The binding site on this BolA-family transcriptional regulator from Cohaesibacter gelatinilyticus poses a mixed chemical problem. A helical face sets arginines and glutamates among histidines and small aliphatic side chains, and beside it runs the edge of a β-strand. A binder, here a nanobody, must accommodate both charges, cover the nonpolar patches and satisfy exposed backbone. All structures below are computed, so every effect on binding is a prediction rather than a measurement.

Target sequence: MTVKHTIEKKLNHQLQPDFLEVIDESEKHHGHGGWREGGQTHFAVKIQAKAFTDLSRVQAHRLVHEIIAEELAGPVHALRLEIIKP

Starting nanobody: QVQLQESGGGLVQPGGSLRLSCAASGSTISGLDMGWYRQAPGKQREQVATIYSDGTIYYADSVKGRFTISRDNAKNTVYLQMNSLKPEDTAVYYCNALRLNDGWTMESSWGQGTQVTVSS

In silico complex, binder last:
Amino acid sequence: MTVKHTIEKKLNHQLQPDFLEVIDESEKHHGHGGWREGGQTHFAVKIQAKAFTDLSRVQAHRLVHEIIAEELAGPVHALRLEIIKP
Amino acid sequence: QVQLQESGGGLVQPGGSLRLSCAASGSTISGLDMGWYRQAPGKQREQVATIYSDGTIYYADSVKGRFTISRDNAKNTVYLQMNSLKPEDTAVYYCNALRLNDGWTMESSWGQGTQVTVSS
Repeated sequence: MTVKHTIEKKLNHQLQPDFLEVIDESEKHHGHGGWREGGQTHFAVKIQAKAFTDLSRVQAHRLVHEIIAEELAGPVHALRLEIIKP
Repeated sequence: QVQLQESGGGLVQPGGSLRLSCAASGSTISGLDMGWYRQAPGKQREQVATIYSDGTIYYADSVKGRFTISRDNAKNTVYLQMNSLKPEDTAVYYCNALRLNDGWTMESSWGQGTQVTVSS
């Protein structure tokens, strides 16, 4: 239902991570470019998954982008991504 | 933040061609991953083609051999040449720019879309 829960669901289904943390950071960016009312515009994601083992950091970012592209087309303006390899 | 405006959509017969343009402003597209996505009614948005900042290119299997993505950094514009169009290509086509900032942040920017309709 929420954008946060949708991101969690998609990442869990596609990557089956060993660890996943999704935090709505929209309040931290109040008054910055890209921020908008209603929240859910900025997220921090910490994720550990085997899928990242052979990927560069850029490739891992691209993979995550493709999984949640629809959310990034909607309310989400920025995503901070911390990728942890196994 | 980069701003994107698509153009070139329209109604075309099966087997026809269209060329989509995505004009960027507010920032250069040099260094960005630039892509085309599409969304048909009732479906999720899907990646069609992406030209990455390092020059490598992705195409969805459904469009390989028919669509060509290109970028012109001097004109700050990305193109999608669509040939041999089929009714299943009917969708709103969106331009996307992905910036991978230093450190840990990705920023994704989208145009408002251009309608492509393939019908007799």

Numbering is sequential along each chain, not by an antibody scheme. At the outset, the nanobody's CDR3 pairs with the target strand at Leu79 and Leu81, CDR1 and CDR2 meet target Arg62, and the framework covers the helix from Glu66 to Ala73. This design is the first running best.

With D33I+G103P+E107D, the modelled complex seems more loosely bound. No reliable pose emerges, so only the old contacts offer clues. In CDR1, isoleucine cannot replace Asp33's salt bridge to target Arg62, and in CDR3, proline constrains a backbone that hydrogen-bonds to target Arg57. Binder Glu107 only grazes the target.

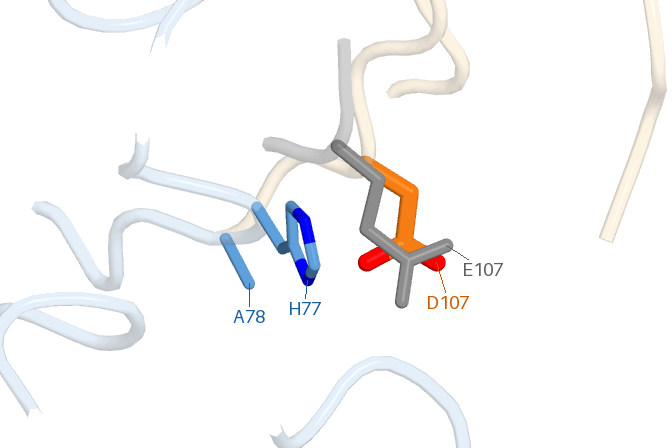
E107D overlaid on the earlier pose near target His77 and Ala78, with the old side chain gray, the new one orange and target residues blue. Each close-up shows one of several predicted models, with close polar atoms joined by dashes; some don't hold up in repeat predictions, and the text doesn't count them.

It would seem that Y58K+T105I+S108L leaves predicted affinity lower, again without a dependable pose. Tyr58 in CDR2 has no stable contact, and Thr105 in CDR3 just brushes the target strand. Leucine at 108 forfeits serine's hydrogen bond to target His65, but the substitutions cannot be judged separately here.

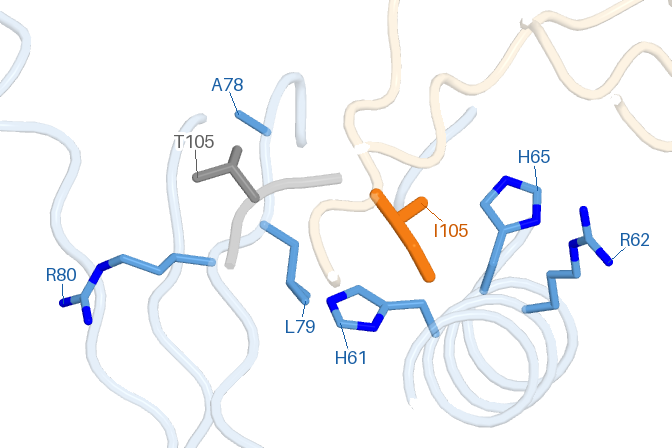
T105I overlaid on the earlier pose, near target His65, Ala78, Leu79 and Arg80.

The W104Y+M106K pair reduces predicted affinity. Both CDR3 residues pair with the target strand, Trp104 also resting on target Arg57 and Met106 nestling among target His61, Val64, His65 and Leu79. The variant's placement is uncertain, but it shrinks one ring and brings charge to a largely nonpolar pocket.

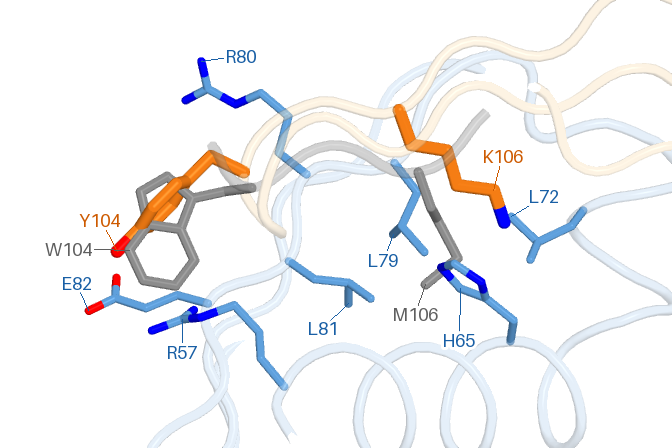
W104Y+M106K with target Arg57, His65, Leu79 and Leu81.

Model output for M106K alone: impaired binding, with no settled pose. Lysine is about as long as methionine, so the likely trouble is burying its charge against target Val64 and Leu79.

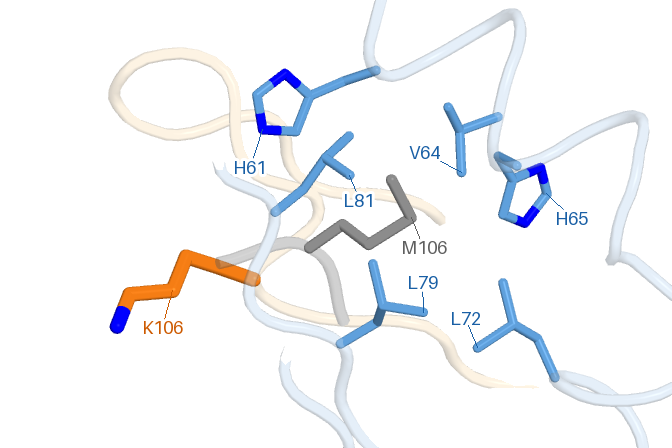
M106K overlaid on the earlier pose, among target His61, Val64, His65 and Leu79.

Seemingly, the Y52T+M106L variant's predicted affinity is lower than that of the running best. Threonine removes the CDR2 ring lying against target Arg62, while leucine keeps position 106 nonpolar but branches it. Either could be responsible, and the model offers no firm pose to consult.

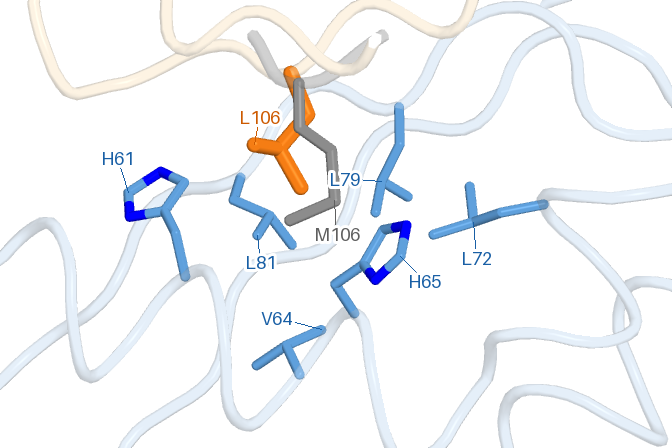
M106L among target His61, Val64, His65 and Leu79.

For the L100I variant, the interface is predicted to bind better, and it becomes the running best. This CDR3 residue lies against target Val58 and His61 both before and after, so the contacts do not explain the gain. Isoleucine's β-branch may fit more snugly or steady the loop.

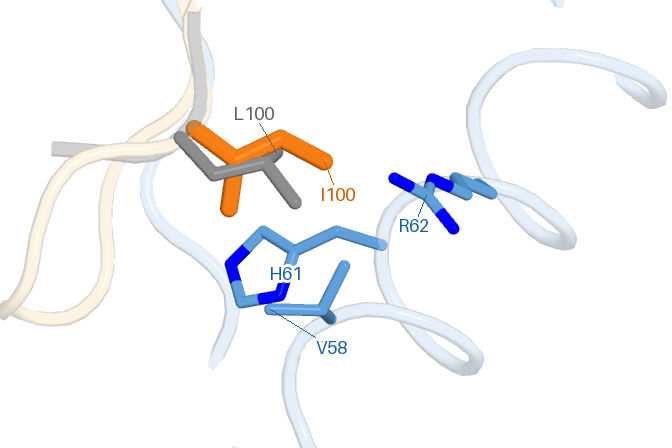
L100I beside target Val58, His61 and Arg62.

With N96A+I100L, the modelled complex seems much more loosely bound, and its pose is unresolved. Restoring leucine undoes the previous gain, but the size of the drop suggests a further cost from alanine. Binder Asn96 hardly reaches target His65, so it may instead support CDR3's shape.

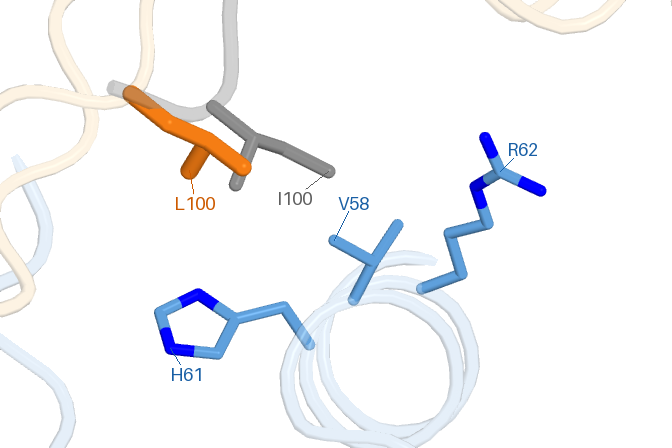
I100L beside target Val58, His61 and Arg62.

It would seem that Y52L leaves predicted affinity far lower. No credible pose remains. Binder Tyr52 offers a flat face to target Arg62, an arrangement that suits a guanidinium group and that leucine presumably cannot imitate.

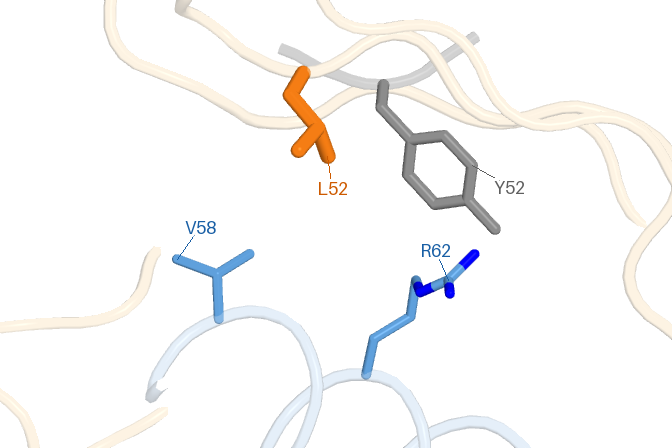
Y52L near target Val58 and Arg62.

The L98F+T105I+S108L combination enhances predicted affinity and becomes the running best. The pose shifts. Binder Phe98 lies on target His65, as leucine did, and Leu108 gives up serine's contacts. Residue 105 leaves target Arg80 and, as isoleucine, settles against His65, Leu72 and Leu79, pairing with the Leu79 backbone. That was largely binder Met106's role, suggesting that CDR3 has slipped by one residue.

Binder Asp33 loses its salt bridge to target Arg62, and Tyr52 replaces framework Tyr37 as hydrogen-bond partner to target Glu66. T105I and S108L fared worse alongside Y58K, so their context evidently matters, and no single substitution can take the credit.

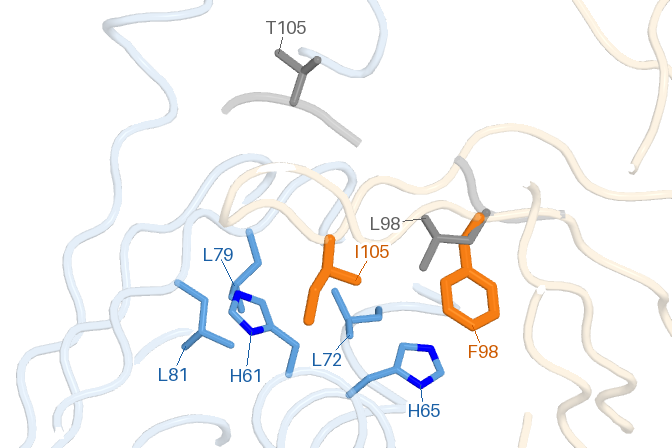
L98F+T105I with the old binder overlaid on the new pose, near target His65, Leu72 and Leu79.

Model output for Y52R: greatly impaired binding, with no trustworthy pose. Binder Tyr52 now both leans on target Arg62 and hydrogen-bonds to Glu66. Arginine could serve the glutamate but would face a like charge. Taken with the leucine result, this points to a need for the neutral aromatic ring.

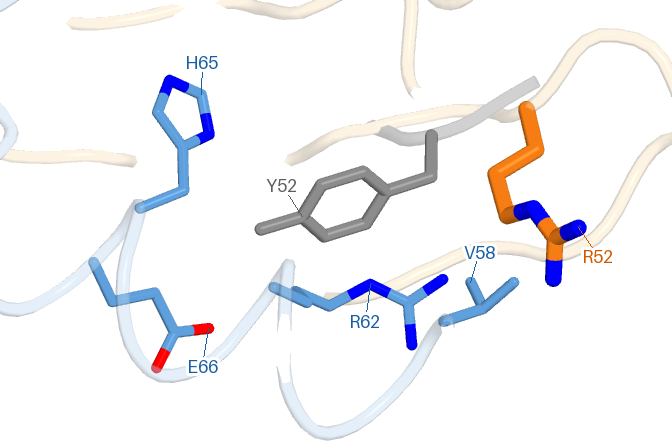
Y52R near target Arg62, His65 and Glu66.

Seemingly, the Y52R+Y58K+E107R variant's predicted affinity is far below that of the running best. Binder Arg52 and Lys58 both form salt bridges to target Glu66, and Arg107 adds hydrogen bonds to the backbone of target Leu72, Gly74 and Val76. However, Arg52 crowds target Arg62, which loses its hydrogen bond from binder Thr56 even as it regains Asp33. The new polar contacts apparently cannot repay the loss of the tyrosines.

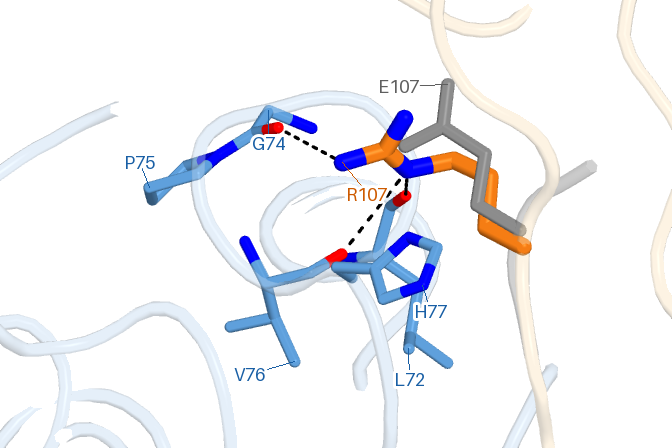
E107R with target Leu72, Gly74, Val76 and His77.

For the Y52R+Y58K+G103E variant, the interface is predicted to bind much worse. The same salt bridges and like-charge approach recur. In CDR3, Glu103 bonds through its backbone to target His61 but lacks glycine's pairing with target Leu81.

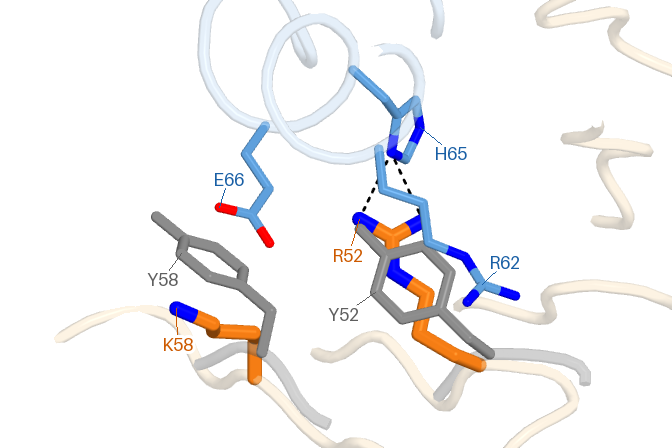
Y52R+Y58K facing target Arg62, His65 and Glu66.

With Y52R+S53A+Y58K, the modelled complex seems far more loosely bound. Binder Ser53 had no lasting contact, and alanine only skims target Arg62. Binder Arg52 hydrogen-bonds to target His65 and the Arg62 backbone, yet remains close to that positive charge. The shared CDR2 pair is the likeliest liability.

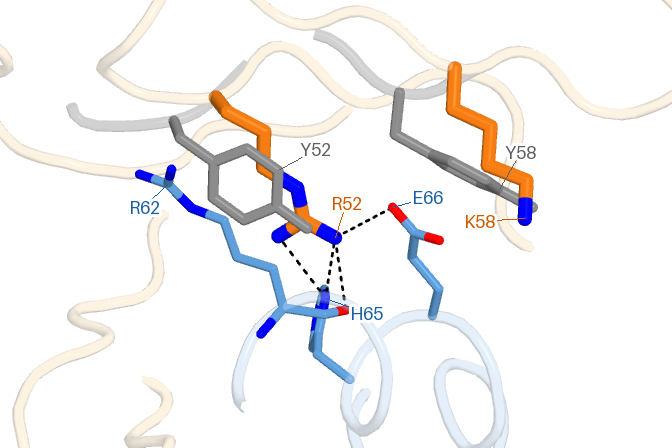
Y52R+Y58K beside target Arg62, His65 and Glu66.

It would seem that Y58K alone leaves predicted affinity much lower. In the current pose binder Tyr58 rests on target Glu66. Lysine keeps that contact and adds a salt bridge, while framework Gln44 parts from target Glu70. The contacts explain little of so large a loss; perhaps an exposed ion pair is worth less than a rigid ring.

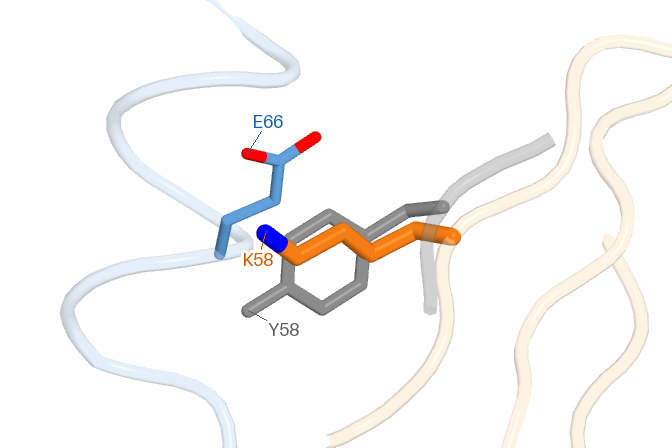
Y58K beside target Glu66.

The I105R substitution sharply reduces predicted affinity. Arginine keeps the backbone pairing with target Leu79 and still touches His65 and Leu72, but no longer packs against Leu79. Binder Phe98 and Ile100 also lose contact with target His65 and His61, respectively, and Tyr52 loses its bond to target Glu66. As with M106K, charge in this pocket appears to unsettle the interface.

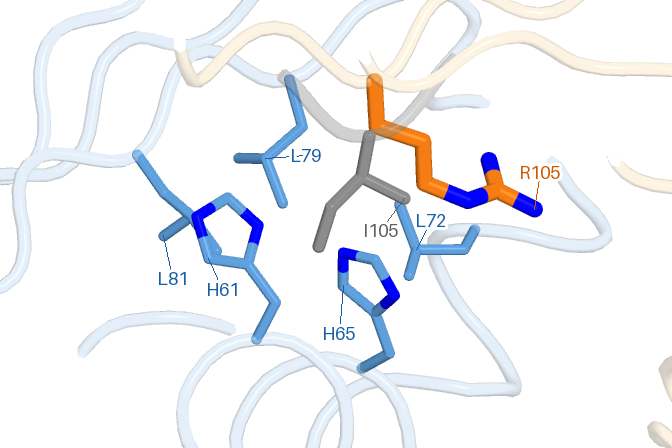
I105R among target His61, His65, Leu72 and Leu79.

Model output for W104D+E107Q: improved binding, making this the running best. Binder Trp104 lay across target Ala78, Leu79 and Arg80, whereas aspartate scarcely touches the strand. Gln107 retains glutamate's backbone pairing with target His77, adds packing on Leu72 and His77, and hydrogen-bonds to the Leu72 backbone. An amide can donate to a carbonyl where a carboxylate cannot, a plausible benefit, though neither substitution is tested alone.

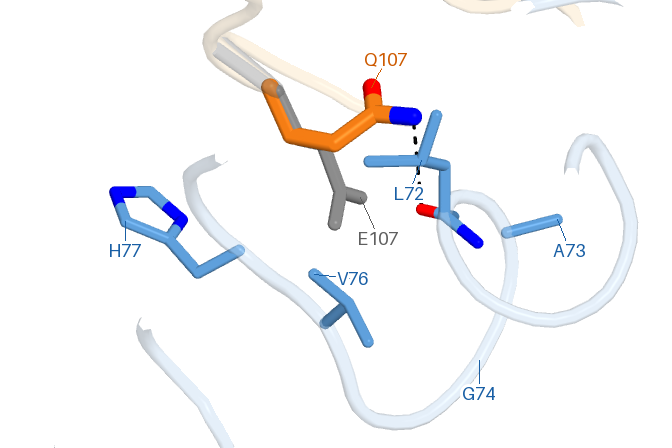
E107Q with target Leu72, Val76 and His77.

Seemingly, the L32I+G103E+D104W variant's predicted affinity is lower than that of the running best. CDR1 residue 32 has no stable contact either way, Glu103 preserves glycine's backbone bonds, and Trp104 returns to target Arg80. Binder Asp102 trades its salt bridge with target Arg57 for a backbone hydrogen bond, and Thr56 releases target Arg62. These indirect losses may outweigh the added packing.

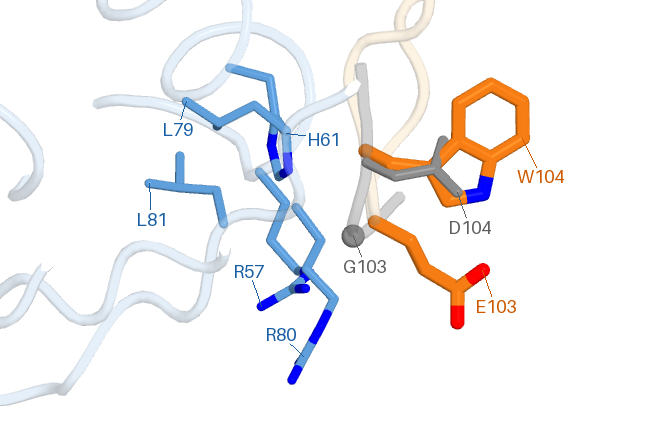
G103E+D104W near target Arg57, His61, Arg80 and Leu81.

For the G103E+D104W+Q107R variant, the interface is predicted to bind worse. Binder Glu103 and Trp104 behave much as before. Arg107 reaches more of the target backbone, at Gly74 and Val76, but gives up glutamine's packing, and binder Ile105 stops packing on target Leu79. The recurring G103E+D104W pair is suspect, though arginine may contribute.

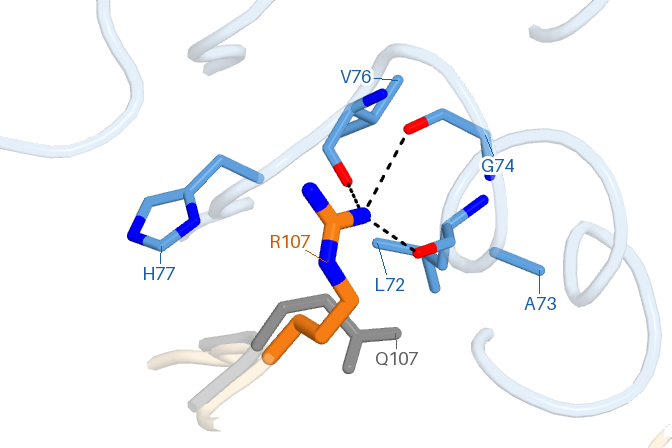
Q107R with target Leu72, Gly74, Val76 and His77.

The overall best design carries L98F+L100I+W104D+T105I+E107Q+S108L, all in CDR3. It is predicted to bind far better than the starting nanobody, with moderate confidence in the modelled interface.

Final nanobody: QVQLQESGGGLVQPGGSLRLSCAASGSTISGLDMGWYRQAPGKQREQVATIYSDGTIYYADSVKGRFTISRDNAKNTVYLQMNSLKPEDTAVYYCNAFRINDGDIMQLSWGQGTQVTVSS

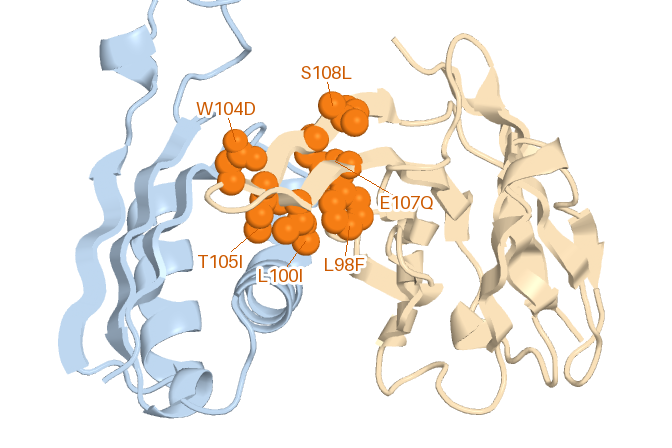
The whole final complex, with the target pale blue, the binder pale orange and side chains that differ from the start as orange spheres.

For this target, the predictions favor a CDR3 that pairs with the backbone of His77, Leu79 and Leu81, here through binder Gln107, Ile105 and Gly103. They favor nonpolar side chains over target His61, His65, Leu72 and Leu79, supplied by binder Phe98, Ile100 and Ile105, and a neutral hydrogen-bond donor at 107. Tyrosines at binder 52 and 58 suit target Arg62 and Glu66, while Asp54 and Asp102 pair with target Arg62 and Arg57, and the framework covers target Ala69 and Ala73.

The predictions disfavor positive charge in the pocket beside target Leu79, trading either CDR2 tyrosine for a salt bridge to Glu66, and, less certainly, glutamate at binder 103 together with tryptophan at 104. Extra polar contacts repeatedly accompany weaker predicted binding when they displace well-fitted packing.